# Refining a minibinder against a DUF465 domain-containing protein

The target is a DUF465 domain-containing protein from an Aliiglaciecola species, or possibly one domain of that protein: MQFEKHTLVNDFPEHHHTIRHLKMNDLHFAKLFDQYHEIENEVHQIEEKNNPVSDEYLETLKNQRISLKDQLYRLIQKTEKAL

The starting design is an 83-residue minibinder: SSEEEIEANVAELALELMAALRRIYEKTEERLGRPATAEDKRRVNRRTLRAFNAGVEEYRRSGGSPEAARRVREALEAELAAQ

A model of the two together, with the target as the first chain:
């Protein structure tokens, strides 16, 4: 639990309320949120090291993590702007 | 919005890659009768990732062609079946 450093809430603590709202009420956001955390969990396990994978695979996952985080952030901003 | 749909679908394909590699490692270990080494995993990763990355690049270039997404999935299934 202390080692889950890239959860969406940890990266955007100032948006915690909006993240919770969207996760509960927006199916598109909830899907992207779950995809983000599945990929983050895999990256975290690889980097904790007992998973001997290629650097190329890890880089592929990190790129998708960035892409998903950007999409989630845009949805958060859109929601907050509309309020 | 179509860019967001494309990237969400790429993330889904990345989750399918993660699941496929886990199963490929399991089948490799069954076939060899021993735990997969780092080199075993790198060899499998290299082949599978080459097909995946090429297919995702084509998927993006095509503007999200369903045929290109299908080809990515077929490449993953082919790698799994080859084990």
């Amino acid at each position: 639990m202390q080692f889950e450093k890239h959860t969406l809430v940890n990266d955007f603590p100032e948006h915690h309320h909006t993240i919770r709202h969207l996760k509960m009420n927006d199916l598109h956001f909830a899907k992207l949120f779950d995809q983000y955390h599945e990929i983050e969990n895999e990256v975290h396990q690889i980097e904790e090291k007992n998973n001997p994978v290629s650097d190329e695979y890890l880089e592929t996952l990190k790129n998708q993590r960035i892409s998903l985080k950007d999409q989630l952030y845009r949805l958060i901003q859109k929601t907050e702007k509309a309020l | 919005s179509s860019e967001e749909e494309i990237e969400a679908n790429v993330a889904e394909l990345a989750l399918e890659l993660m699941a496929a590699l886990r199963r490929i490692y399991e089948k490799t270990e069954e076939r060899l009768g021993r735990p997969a080494t780092a080199e075993d995993k790198r060899r499998v990763n290299r082949r599978t990732l080459r097909a995946f990355n090429a297919g995702v690049e084509e998927y993006r270039r095509s503007g999200g062609s369903p045929e290109a997404a299908r080809r990515v999935r077929e490449a993953l299934e082919a790698e799994l079946a080859a084990q």

The site is largely helical, taking in target residues Q35 to E42 and E56 to R74, along with a loop holding P52 and S54. From the binder's first helix, A11, L15, L17, M18 and L21 meet a target surface that includes I39, Y57, L61 and L68, while charged side chains make polar contacts around them. The binder's second helix lies against the target's loop, E56 and Y57.

All structures and effects described here come from computation, not from laboratory measurement. Each round alters the best design so far, called the reference, and is judged against it.

## Round 1: Position 36

With A to P at position 36, in a binder loop, the design is expected to bind about as well as before. Neither side chain keeps up a contact with the target, which may be why proline is tolerated. Elsewhere, binder E12 trades a hydrogen bond to target Q35 for a salt bridge to target K31. The starting design remains the reference.

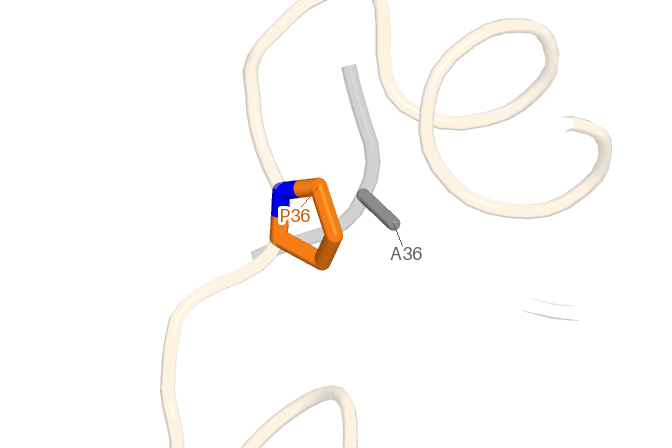
A to P at position 36, with the old side chain gray and the new one orange; target residues, blue in close-ups, are too distant to appear here. The close-ups each come from a single predicted structure, whose polar contacts are dashed; the text follows the consensus of the predictions, so the two can differ.

## Round 2: Position 14

Swapping A to V at position 14, on the first helix, is expected to give a stronger binder. Alanine only grazes target I39 and Q64, whereas valine rests against Q64. Its extra methyl groups probably fill a little spare room at the interface. Although binder M18 loses its contact with target Y57, the V14 design becomes the reference.

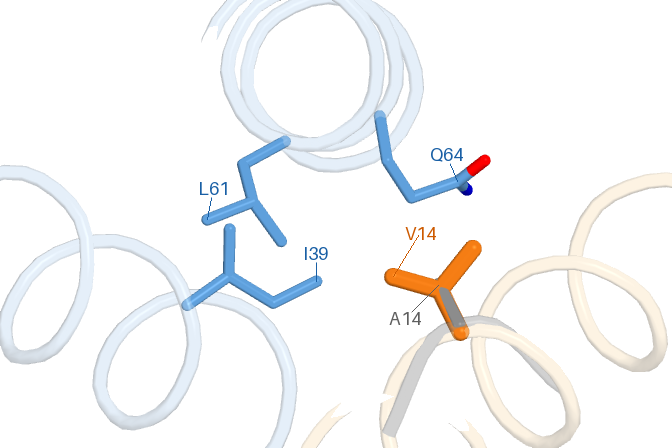
A to V at position 14, beside target I39, L61 and Q64.

## Round 3: Positions 18, 21 and 53

This round combines M to D at position 18, L to W at position 21 and N to K at position 53, and a much weaker binder is expected. In the reference, binder M18 lies against target I39, E42 and L61, binder L21 meets target Y57, and binder N53, on the second helix, hydrogen-bonds to target E56.

The variant cannot be placed reliably on the target and is dropped. Aspartate seems ill suited to a partly hydrophobic, partly acidic patch, and tryptophan may be too bulky, but the swaps' effects cannot be separated.

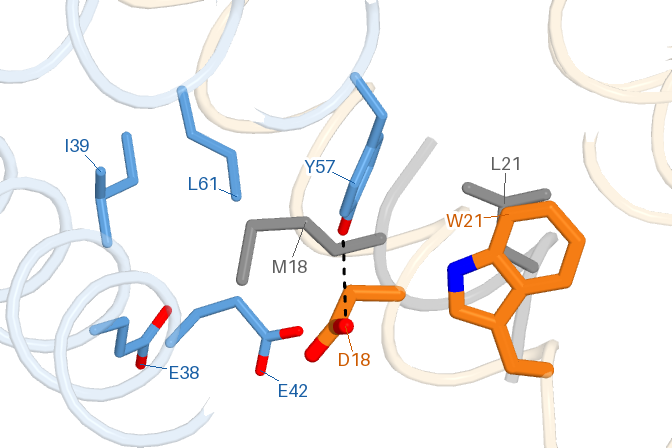
M to D at position 18 and L to W at position 21, with target E38, I39, E42, Y57 and L61.

## Round 4: Position 18

On its own, M to R at position 18 is expected to make a far weaker binder. No trustworthy bound arrangement emerges. Arginine could in principle pair with target E42, but it would also bring a charge up to target I39 and L61, which appear to prefer methionine's flexible, nonpolar chain. M18 stays.

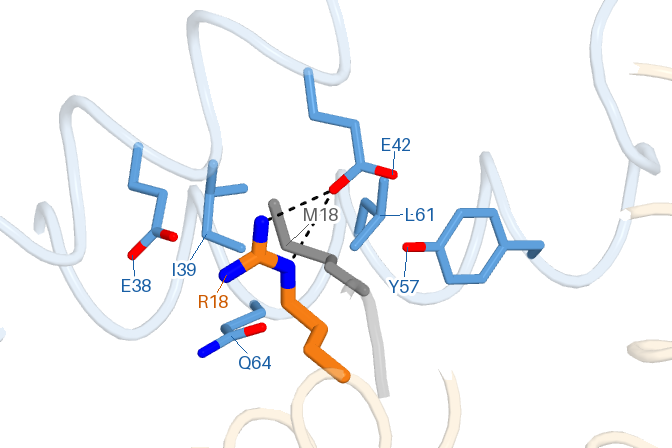
M to R at position 18, among target E38, I39, E42, Y57, L61 and Q64.

## Round 5: Position 11

The swap is A to E at position 11, on the first helix, and the result is expected to be a much weaker binder. The reference's alanine tucks against target Q64 and L68, while the variant's placement is uncertain. A plausible cause is the cost of stripping water from a carboxylate beside a leucine. The reference is unchanged.

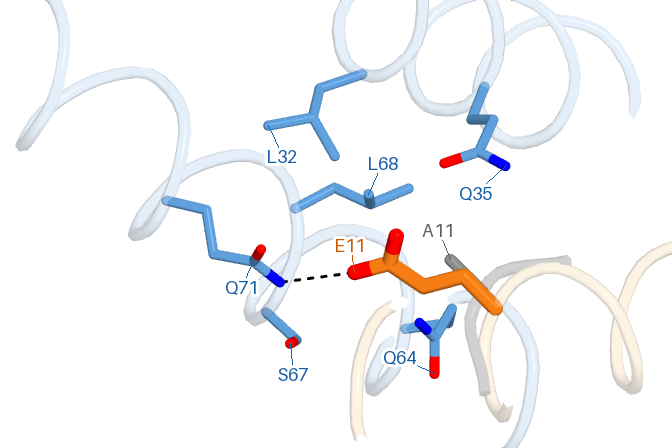
A to E at position 11, with target L32, Q35, Q64, S67, L68 and Q71.

## Round 6: Positions 11, 12 and 53

Together, A to R at position 11, E to H at position 12 and N to G at position 53 are expected to yield a weaker binder. Binder R11 still meets target Q64 and L68 and adds a hydrogen bond to target Q35. Histidine at 12, like the glutamate before it, makes only glancing contact, and glycine at 53 gives up the hydrogen bond to target E56.

The binder also shifts. It gains contacts with target E38, P52 and V53, but its V14, M18 and L21 come away from target Q64, L61 and Y57, respectively. Arginine's bulk or glycine's poor fit in a helix could contribute. None of the swaps is kept.

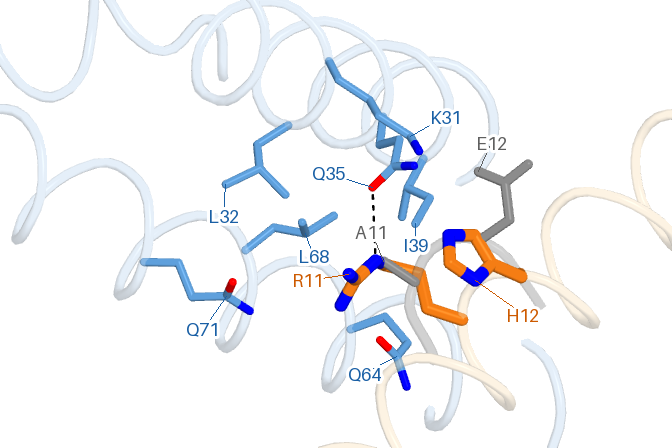
A to R at position 11 and E to H at position 12, near target residues including K31, Q35, Q64 and L68.

## Round 7: Position 49

After L to K at position 49, on the second helix, the design is expected to be a far weaker binder. Leucine leans on target E56 and Y57. Lysine keeps those contacts, reaches target T60, and hydrogen-bonds to both T60 and the E56 backbone.

The contacts alone do not explain the decline. One possibility is that partly burying a charge costs more than the new hydrogen bonds repay. L49 is retained.

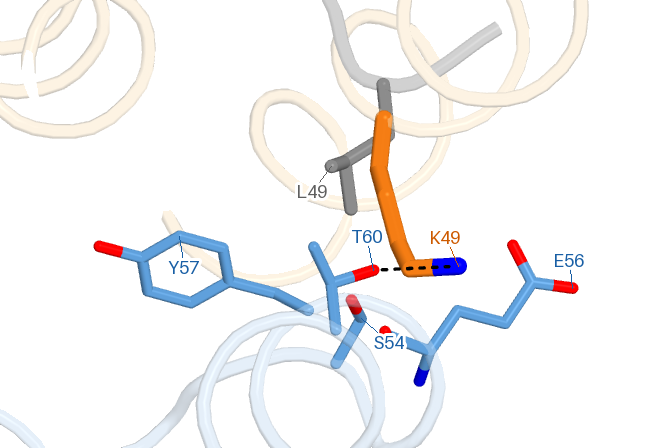
L to K at position 49, facing target S54, E56, Y57 and T60.

## Round 8: Position 15

Changing L to N at position 15, on the first helix, is expected to produce a much weaker binder. Leucine lies along target Q35 and E38, while asparagine merely brushes them and I39. Binder A38 also loses contact with target P52. Glutamine and glutamate have nonpolar stems beneath their polar tips, and leucine probably covers these better. The reference keeps L15.

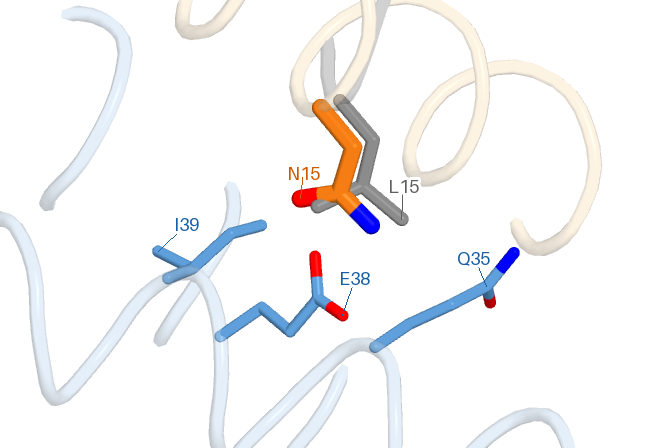
L to N at position 15, next to target Q35, E38 and I39.

## Round 9: Positions 7, 15 and 60

A variant carrying E to Y at position 7, L to T at position 15 and R to K at position 60 is expected to be a weaker binder. On the first helix, tyrosine settles against target Q71, which glutamate only skimmed, but threonine retains just a faint contact with target E38. On the second, lysine loses arginine's slight touch on target Q64.

Binder A11 gains contact with target Q35, and binder N45 a hydrogen bond to target S54. Losing L15 may outweigh these gains, in line with round 8, though this variant does not isolate it. The reference stands.

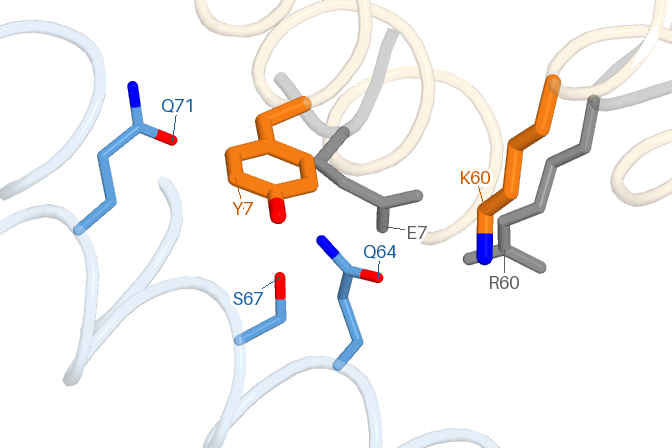
E to Y at position 7 and R to K at position 60, with target Q64, S67 and Q71.

## Round 10: Position 11

For A to M at position 11, the expectation is a weaker binder. Methionine keeps alanine's contacts with target Q64 and L68 and extends to Q35. Meanwhile, binder R60 gains a hydrogen bond to target Q64, and binder N53 loses its bond to target E56. With the glutamate and arginine variants also faring poorly, this spot seems to suit a small residue. A11 remains.

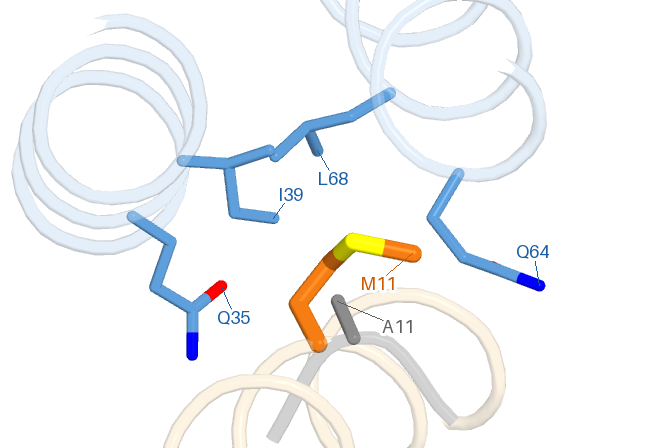
A to M at position 11, amid target Q35, I39, Q64 and L68.

## Round 11: Position 53

With N to R at position 53, the design is expected to be a stronger binder. Asparagine hydrogen-bonds to target E56, whereas arginine makes only light contact with target E56 and T60, so direct contacts do not account for the gain. A positive charge near acidic E56 may help. Lysine came with other swaps in round 3, so that result does not test the idea. R53 joins V14 in the new reference.

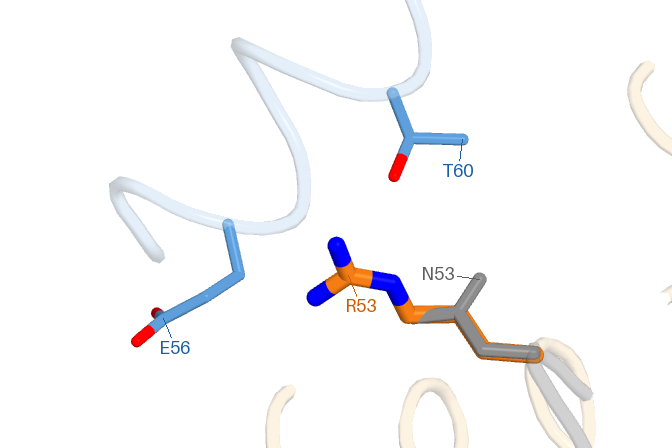
N to R at position 53, near target E56 and T60.

## Round 12: Positions 4, 12 and 15

The first helix receives E to Q at position 4, E to Q at position 12 and L to M at position 15, and the resulting design is expected to be a much weaker binder. In the reference, binder E4 grazes target Q71, binder E12 forms a salt bridge with target K31, and binder L15 covers target Q35 and E38.

The variant has no dependable modelled placement. Neutralizing the salt bridge and replacing the leucine are both possible causes, and all three swaps are discarded.

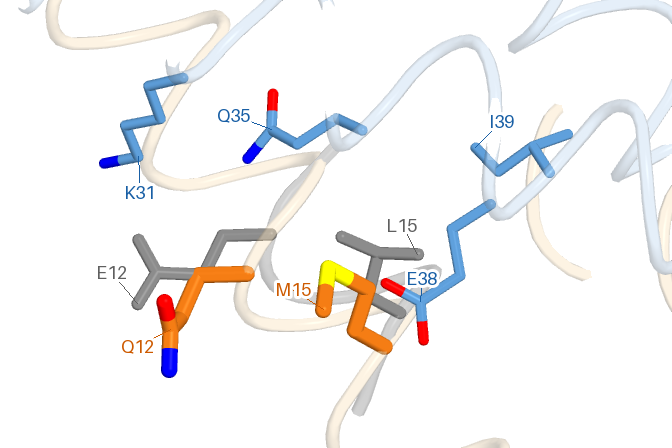
L to M at position 15 and E to Q at position 12, overlaid on the reference's pose with target K31, Q35, E38 and I39.

## Round 13: Position 22

Swapping R to V at position 22, on the first helix, is expected to leave a far weaker binder. Although binder R22 pairs with target E42 in the starting design, it has no persistent contact in the current reference, and neither does valine. Binder E12 even gains a hydrogen bond to target Q35.

The contacts offer no explanation. Arginine may attract the acidic surface from a distance, or support the helix better than valine does. R22 is kept.

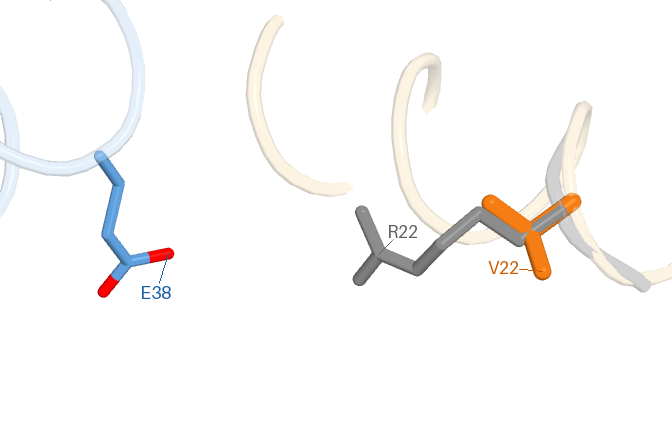
R to V at position 22, with target E38.

## Round 14: Position 45

The design with N to I at position 45, on the second helix, is expected to be a much weaker binder. Asparagine nestles against target V53 and Y57 and hydrogen-bonds to target S54. Isoleucine's branched side chain cannot make that bond and may fit the loop poorly, which could be why no convincing complex is predicted. The reference holds.

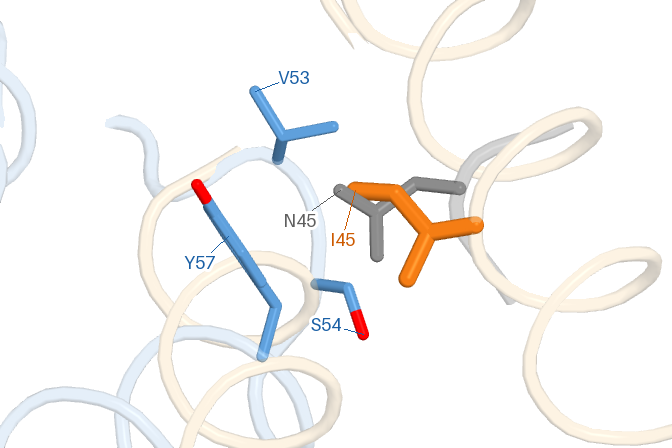
N to I at position 45, superimposed on the reference's pose beside target V53, S54 and Y57.

## Round 15: Position 15

From L to P at position 15, a far weaker binder is expected. The variant cannot be positioned with confidence. Proline removes the leucine that covers target Q35 and E38, and its lack of a backbone NH may also distort the middle of the helix. L15 stays in place.

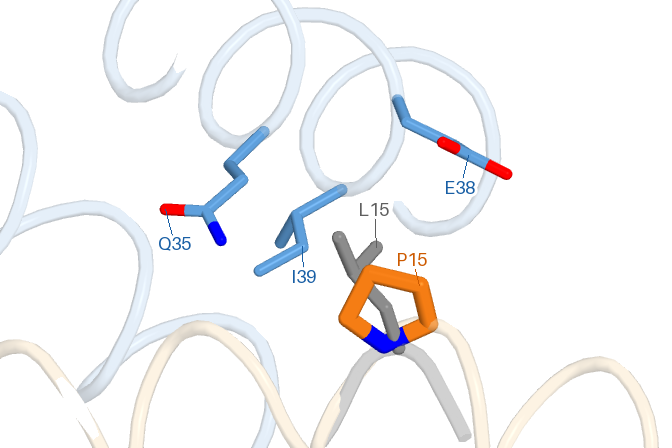
L to P at position 15, laid over the reference's pose with target Q35, E38 and I39.

## Round 16: Positions 8, 16 and 21

Combining A to E at position 8, E to L at position 16 and L to P at position 21, all on the first helix, is expected to give a stronger binder. Alanine at 8 only skims target L32, Q35 and Q71, while glutamate lies against target H28 and L32 and hydrogen-bonds to H28. Position 16 has no lasting target contact before or after, and proline at 21 preserves leucine's contact with target Y57.

Elsewhere, binder E12 gains a hydrogen bond to target Q35, binder Y25 bonds to the backbone of target P52, and binder K41 meets that same proline. Binder A11 loses contact with target Q64. The longer reach of binder E8 is a plausible contributor, but no swap can be credited alone. All three are carried forward.

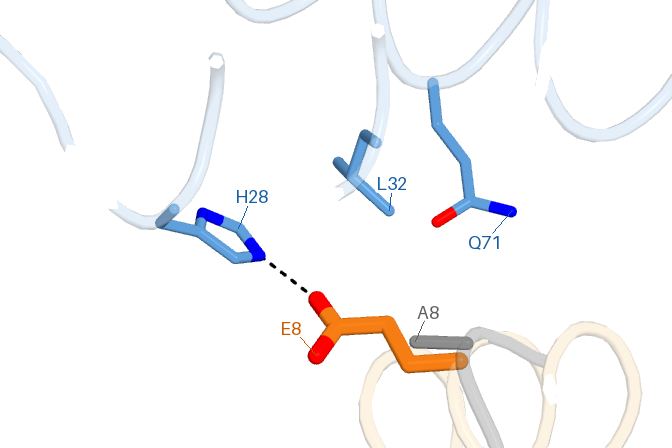
A to E at position 8, with target H28, L32 and Q71.

## The resulting design

The best design overall is that of round 16, which differs from the start by E8, V14, L16, P21 and R53. It is expected to be a much stronger binder than the starting design, and its interface is predicted with confidence.

Its sequence is: SSEEEIEENVAELVLLLMAAPRRIYEKTEERLGRPATAEDKRRVNRRTLRAFRAGVEEYRRSGGSPEAARRVREALEAELAAQ

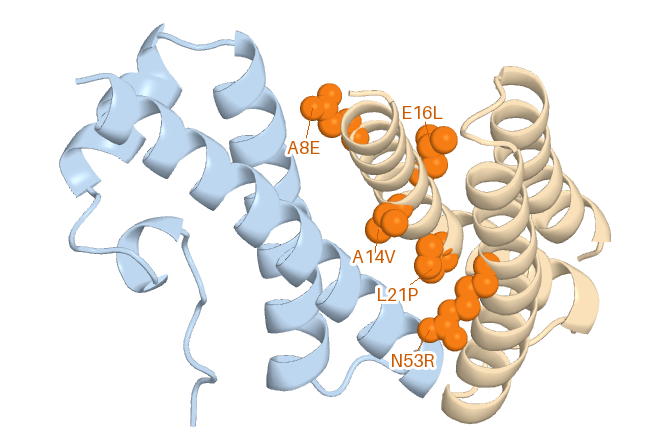
The whole final complex, with the target pale blue, the binder pale orange and side chains that differ from the start as orange spheres.

## What this target wants from a binder

On the binder's first helix, the predictions favor a closely fitted nonpolar face: small A11 against target L68, V14 against target Q64, L15 across target Q35 and E38, and M18 on target I39, E42 and L61. Binder L17 and P21 cover target Y57. Acidic side chains suit the edge of this face, where binder E8 meets target H28 and binder E12 meets target K31 and Q35.

On the second helix, they favor a compact, polar N45 that hydrogen-bonds to target S54, and a hydrophobic L49 over target E56, Y57 and T60. Arginines suit the surroundings: in the final model, binder R46 forms a salt bridge with target E56, and binder R53 hydrogen-bonds to that residue's backbone and to target T60. Binder A38, K41 and R42 rest against target P52.

The predictions argue against larger residues at binder position 11, charges at 18 or 49, asparagine or proline at 15, and isoleucine at 45. They also favor keeping arginine over valine at 22, even though it makes no lasting contact in the final model.